This site poses a mixed chemical problem: a binder has to cover aromatic and methionine side chains, accommodate the charges around them, and satisfy the exposed backbone of a loop. The target is a DUF5678 domain-containing protein, and the binder is a nanobody. The structures are computed, and every effect on binding described here is likewise a prediction, with no measurement behind it.

Target: MEKIKMPKAFWEDMKWGEEHYSELVKKYRDQWVAIVNKKVVAAGKSLRNTEIEAERKTNKNKELIPVIFVEGAPSILRC

Starting nanobody: DVQLQASGGGSVQAGGSLRLSCVASQNISSFRLMGWYRQVPGSQRERVALISSRLNGYAGSVEGRFTISRDNAKNSIYLQMNNLKPEDSAVYYCRADLERSYWGQGTQVTVSS

Folding the sequences together gives this model.
Amino acid sequence: MEKIKMPKAFWEDMKWGEEHYSELVKKYRDQWVAIVNKKVVAAGKSLRNTEIEAERKTNKNKELIPVIFVEGAPSILRC
Amino acid sequence: DVQLQASGGGSVQAGGSLRLSCVASQNISSFRLMGWYRQVPGSQRERVALISSRLNGYAGSVEGRFTISRDNAKNSIYLQMNNLKPEDSAVYYCRADLERSYWGQGTQVTVSS
Repeated sequence: MEKIKMPKAFWEDMKWGEEHYSELVKKYRDQWVAIVNKKVVAAGKSLRNTEIEAERKTNKNKELIPVIFVEGAPSILRC
Repeated sequence: DVQLQASGGGSVQAGGSLRLSCVASQNISSFRLMGWYRQVPGSQRERVALISSRLNGYAGSVEGRFTISRDNAKNSIYLQMNNLKPEDSAVYYCRADLERSYWGQGTQVTVSS
């Protein structure tokens, strides 16, 4: 199956999630979060439900919406 | 928790090629998003390439030269790096599900002019 080229907005929303990860942990601990236009548009404990809600709210194909899991423990980035 | 091990780095002259490999300690078929990042000491880690079941994407500085691929049967992703430039020198890391794994040690790529 051919891969679709990742839109620039996808990259920017991923970056936004990384930059705001500590804030996301405070609100969305142990949940999936979907990010569109630098904003959480859906969150929940089910990946599938989070994707469906994000598609409904944004009218974007779920495959073009970054969805990340926010871990309950603080992430430690290694150099 | 998944452990990811990157390998395949080395020294190469500008214009050369390298192929990086990243093997996971468990089945990667359930991971939505995997990718390669790189870091030069003293700088922020840069996102180089991402791959999912339906998408792939590259940083503009490497597009057309690097190719990311995924082999679920081997629990691995790869980064084929062609036409390497000195600015590609860095430690390269692989990740799965962006915020769910540690970075590990990475693999050094050194490109000399």

Numbering runs sequentially along each chain, without an antibody scheme. Initially, the nanobody's CDR2 lies along target loop residues K3 to M6, while its L33, L50 and L55 cover target M6, F10, W11 and M14. Its R32 and R47 form salt bridges with target E51 and E18, respectively. All mutations are in the nanobody, and each mutant is compared with the parent, the best design up to that point.

## Mutant 1: R95I

R95I leaves predicted binding essentially unchanged, and the parent stays. This CDR3 arginine only grazes target E18, and isoleucine makes no persistent contact. The charge seems dispensable here, perhaps because nanobody Y37 and R47 already engage that glutamate.

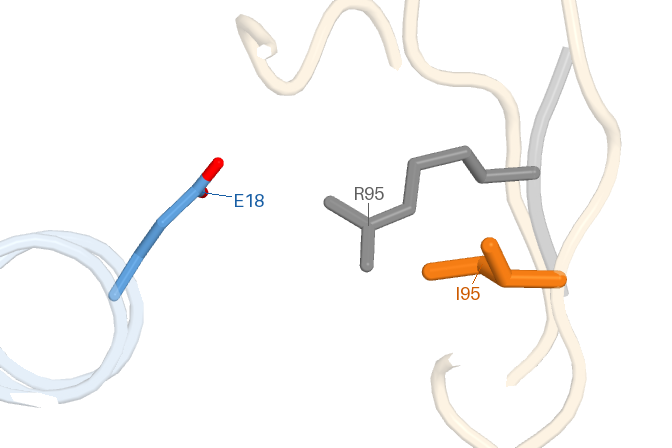
R95I near target E18, with the old side chain in gray, the new one in orange and target residues in blue. In every panel, a dashed line is a polar contact in that particular model; only those that persist from model to model count as bonds in the text.

## Mutant 2: G57N

G57N ranks far lower and is dropped. The CDR2 glycine lightly touches target M6 and W11, whereas the mutant cannot be placed reliably on the target. A side chain may not fit here, or the loop may need backbone angles that favor glycine.

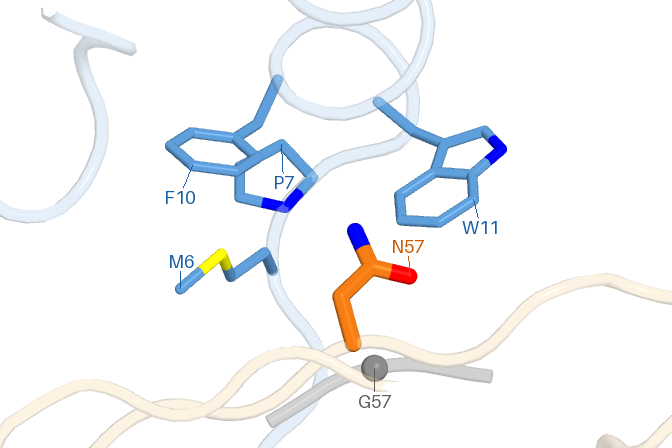
G57N with target M6, P7, F10 and W11.

## Mutant 3: L50W

With L50W, predicted binding is sharply reduced, so leucine stays. It packs from CDR2 against target M6 and W11, and the mutant has no dependable pose. Tryptophan is also hydrophobic, but its rigid indole is probably too large for the space.

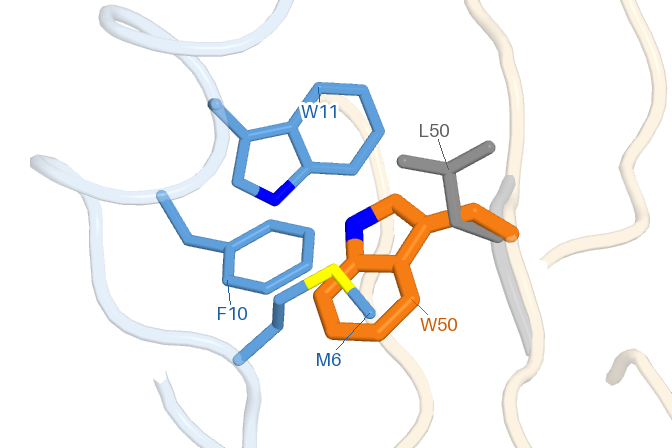
L50W, laid onto the parent's pose, with target M6, F10 and W11.

## Mutant 4: S101T

S101T improves predicted binding and becomes the parent. This CDR3 position trades a glancing contact with target E71 for one with F69, while nanobody L33 loses its packing on target F10. Threonine keeps the hydroxyl and adds a methyl group, but such faint contacts do not explain the gain.

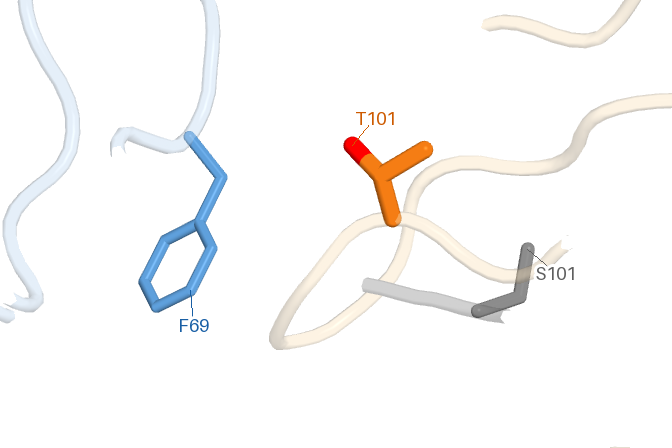
S101T near target F69, with the old binder laid onto the new pose.

## Mutant 5: L33V/R100V

L33V/R100V is expected to be a much weaker binder and is set aside. In the parent, L33 of CDR1 packs on target M14, and R100 of CDR3 lies against target F69. Valine shortens both side chains and removes the arginine's charge. Lost reach could explain the absence of a credible pose, though either mutation might be responsible.

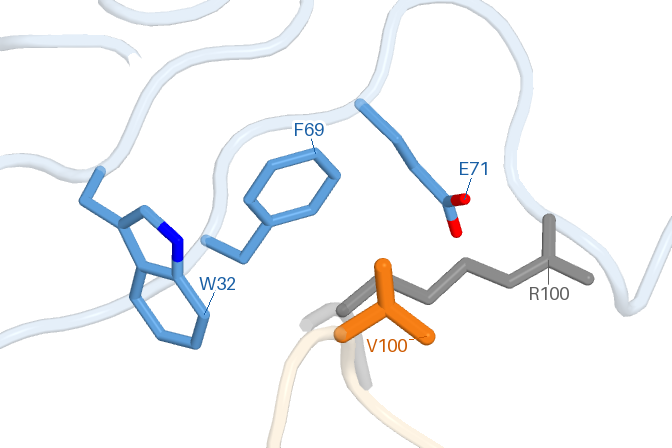
R100V with target W32, F69 and E71.

## Mutant 6: Y58F/D97Y

Y58F/D97Y ranks far below the parent, which is retained. Y58 in CDR2 just brushes target W11, and D97 in CDR3 rests on target W32. The mutant, with no reliable placement, lacks a hydroxyl at the first position and has a bulky ring in place of a small acid at the second. Their effects cannot be separated.

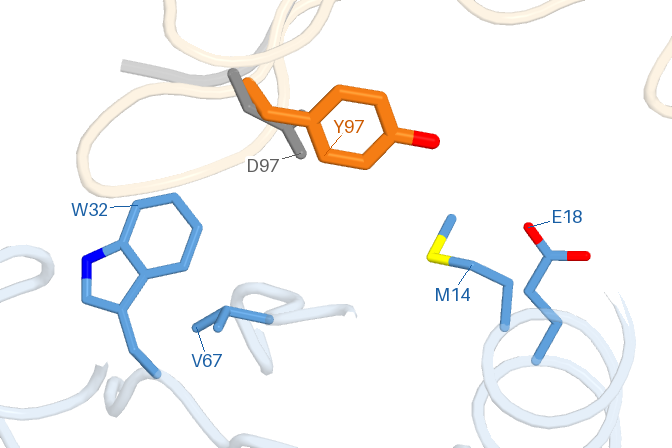
D97Y, laid onto the parent's pose, with target M14, E18, W32 and V67.

## Mutant 7: S52G/L55Y

Predicted binding is reduced for S52G/L55Y, and neither CDR2 mutation is kept. Where serine only skims target K3, glycine hydrogen-bonds to it through its backbone, and nanobody R47 gains packing on target E18. However, L55 contacts target I4, M6, P7, F10 and L64, and tyrosine loses P7 and F10. A flat ring may fill this hydrophobic cluster less well, although the glycine could also contribute to the decline.

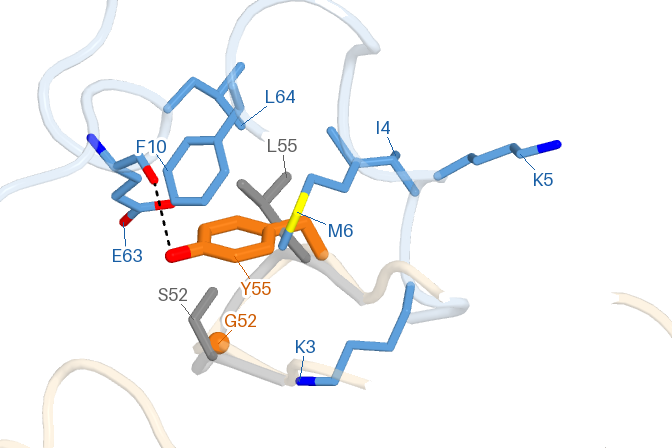
S52G/L55Y with target K3 to M6, F10, E63 and L64.

## Mutant 8: S52W/A59W/T101F

S52W/A59W/T101F ranks much lower and is discarded. The original small residues, two in CDR2 and one in CDR3, lightly touch target K3, W11 and F69, respectively. With three aromatics in their place, no convincing complex emerges. Crowding is a reasonable guess, since a light contact need not mean there is room to spare.

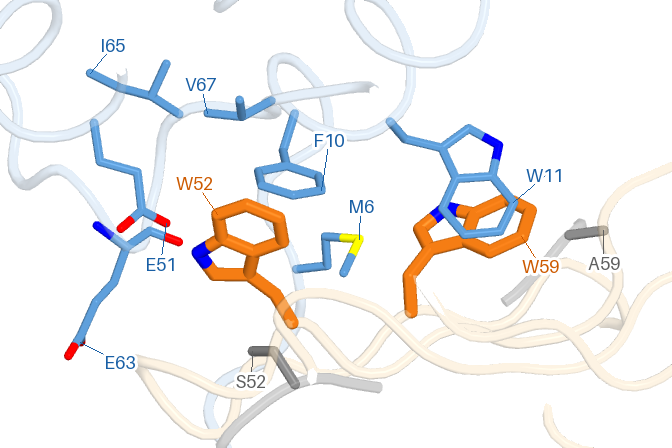
S52W and A59W, laid onto the parent's pose, with target residues including M6, F10, W11 and E63.

## Mutant 9: D97R

D97R is expected to be a weaker binder, so aspartate stays. The arginine keeps the packing on target W32, adds I68, and hydrogen-bonds to the backbone of target V67. Meanwhile, nanobody R32 loses its packing on target E51 and its hydrogen bonds to the target backbone at K62 and I65. The longer side chain may unsettle R32, at a cost that outweighs its new contacts.

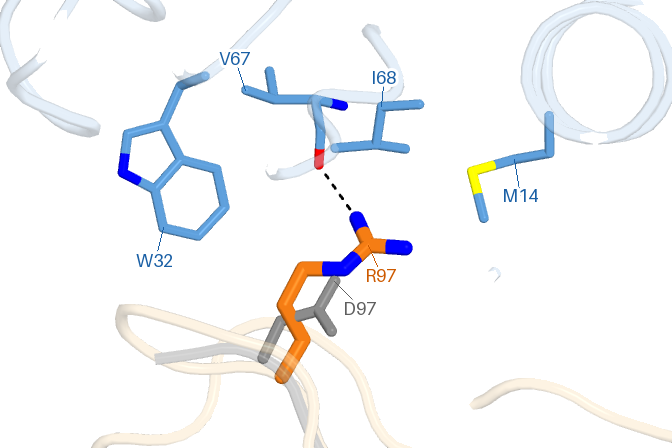
D97R with target M14, W32, V67 and I68.

## Mutant 10: S52Q/T101D

S52Q/T101D ranks about level with the parent and is not adopted. Glutamine exchanges a faint contact with target K3 for a hydrogen bond to the backbone of target E63. Aspartate, replacing a threonine that grazes target F69, forms a salt bridge with target R78 but sits near the like charge of E71. Nanobody I51 and S53 also lose their contacts with target K3, and R54 its packing on target E63. Gains and losses appear to cancel.

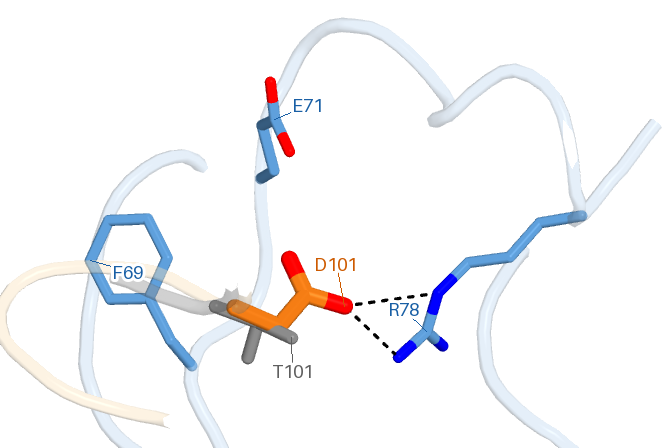
T101D with target F69, E71 and R78.

## Mutant 11: N56I

Predicted binding is improved by N56I, which is carried forward. Both residues pair their CDR2 backbone with that of target I4 and M6, but isoleucine also packs on target K3, plausibly along the lysine's aliphatic stem. Its beta branching may favor the extended backbone as well. Elsewhere, nanobody S52 gains a backbone hydrogen bond to target K3, and R47 packs on target E18.

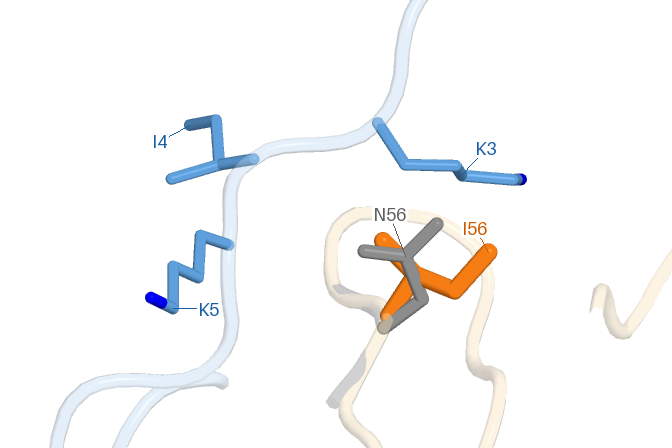
N56I with target K3, I4 and K5.

## Mutant 12: L55V/Y58W/L98N

L55V/Y58W/L98N ranks far lower, leaving the parent in place. Valine shortens the leucine seated among target I4, M6, P7, F10 and L64. Tryptophan enlarges a residue that skims target W11, and asparagine puts a polar group where CDR3 brushes target W32 and L47. No trustworthy pose results. A poorer fit at 55 is plausible, but all three mutations remain suspects.

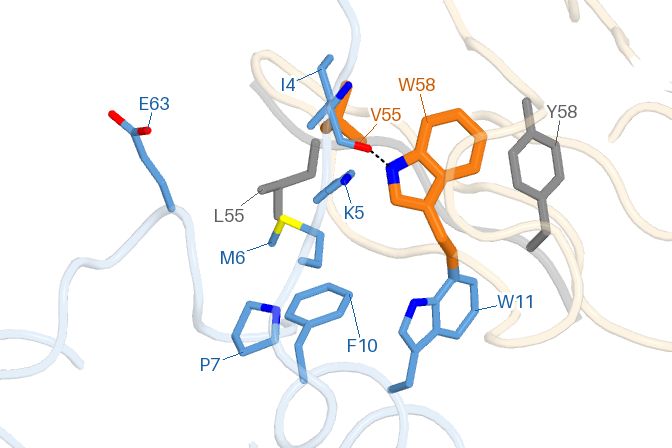
L55V and Y58W with target residues including I4, M6, P7, F10 and W11.

## Mutant 13: L55I/R95Y/R100M

For L55I/R95Y/R100M, predicted binding is greatly reduced, and none of the three is kept. The mutant cannot be positioned with confidence. Isoleucine moves the branch point of the side chain in the hydrophobic cluster, and tyrosine replaces an arginine that grazes target M14. In this parent, R100 packs on target F69 and forms a salt bridge with E71, which methionine cannot do. The earlier tolerance of R95I points toward 55 or 100, without clearing the larger tyrosine.

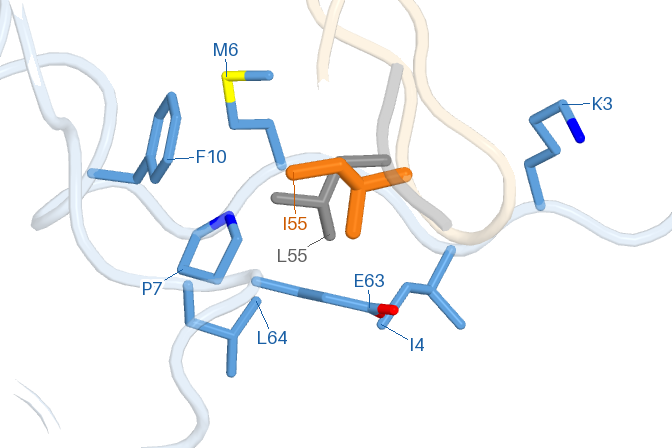
L55I with target residues including I4, M6, P7, F10 and L64.

## Mutant 14: L50W

L50W, now on the parent carrying S101T/N56I, again ranks far lower and is rejected. Leucine still packs on target M6 and W11, and tryptophan again yields no reliable complex. The same result in two backgrounds strengthens the inference of a size limit.

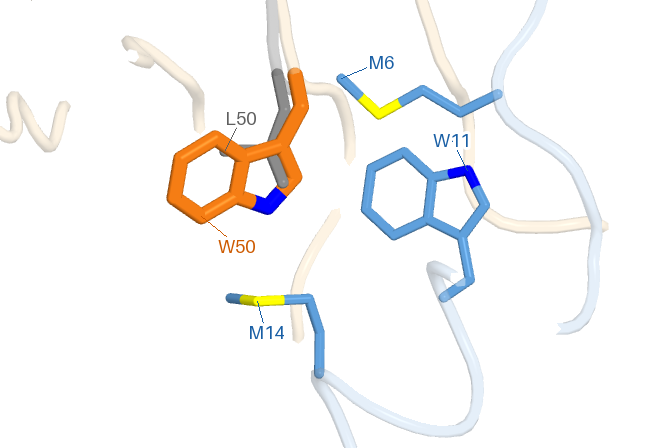
L50W with target M6, W11 and M14.

## Mutant 15: S52T/E99G

S52T/E99G is expected to be a stronger binder and becomes the parent. Position 52 gives up its backbone hydrogen bond to target K3 for light contact with K3 and M6. In CDR3, position 99 likewise gives up one to target W32 and only brushes W32 and F69. Nanobody A59 now packs on target W11, but R70 approaches the like charge of target K3. Nanobody R32 loses contacts with target E51 and K62, and R47 with M14. These contacts do not account for the improvement, and neither mutation can be credited alone.

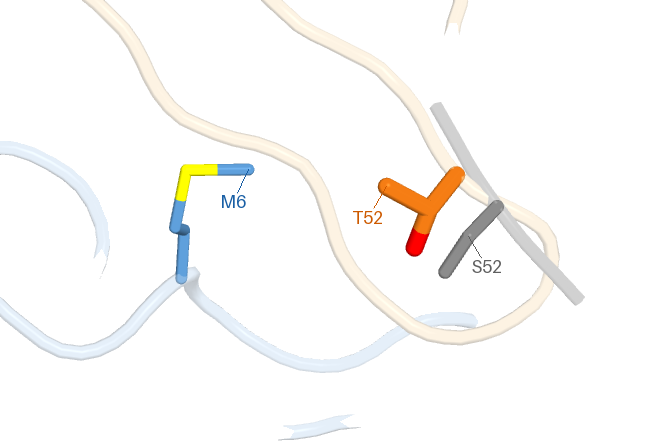
S52T beside target M6.

## Mutant 16: S30K/F31M/S53K

S30K/F31M/S53K ranks higher, and all three mutations are kept. CDR1 positions 30 and 31 make no lasting target contact before or after, and position 53 in CDR2 retains its backbone hydrogen bond to target K3. The contacts leave the gain unexplained. Loop conformation or the added positive charge could play a part.

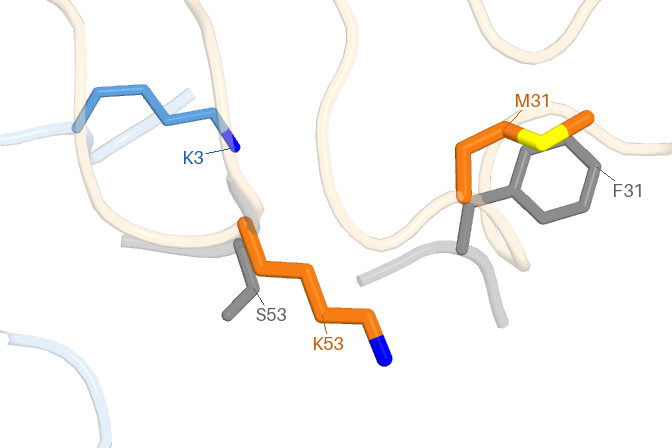
S53K and F31M, with target K3.

## What the site asks of a binder

The best design carries S30K/F31M/S52T/S53K/N56I/E99G/S101T. It ranks far above the starting nanobody and has a confidently predicted interface.

Final nanobody: DVQLQASGGGSVQAGGSLRLSCVASQNISKMRLMGWYRQVPGSQRERVALITKRLIGYAGSVEGRFTISRDNAKNSIYLQMNNLKPEDSAVYYCRADLGRTYWGQGTQVTVSS

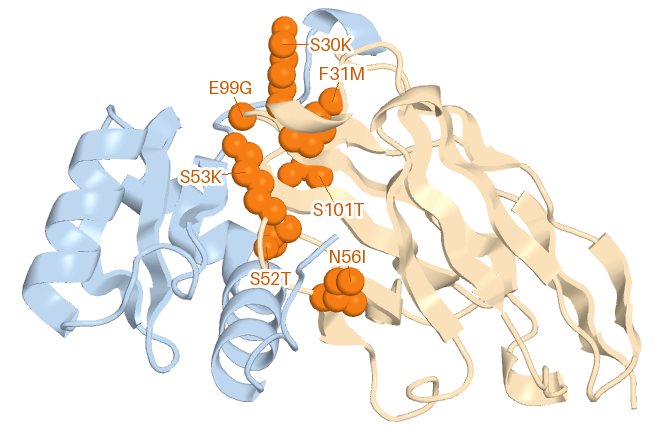
The final complex, with the target in pale blue, the nanobody in pale orange and side chains that differ from the start as orange spheres.

The predictions favor a CDR2 that pairs its backbone with target I4 and M6 through positions 54 and 56, with isoleucine at 56 covering target K3. Beside it, medium-sized aliphatic side chains suit the hydrophobic surface: nanobody L50 on target M6, W11 and M14, L33 on M14, and L55 among I4, M6, P7, F10 and L64. Every mutant replacing L55 ranks lower, though each carries other mutations too.

Around this core, the modelled complex matches arginines to the target's acids: nanobody R32 to E51, R47 and R95 to E18, R54 to E63, and R100 to E71. Nanobody Y37 adds a hydrogen bond to target E18, and nanobody E63 pairs with target K5. Of the arginines, R95 appears replaceable, at least in the starting design.

The predictions also favor glycine at nanobody position 57 and threonine over serine at 101. They argue against tryptophan at 50, arginine at 97, and loading several small contact positions with aromatics at once. An added contact is worth having only if the backbone pairing, hydrophobic fit and neighboring polar interactions can accommodate it.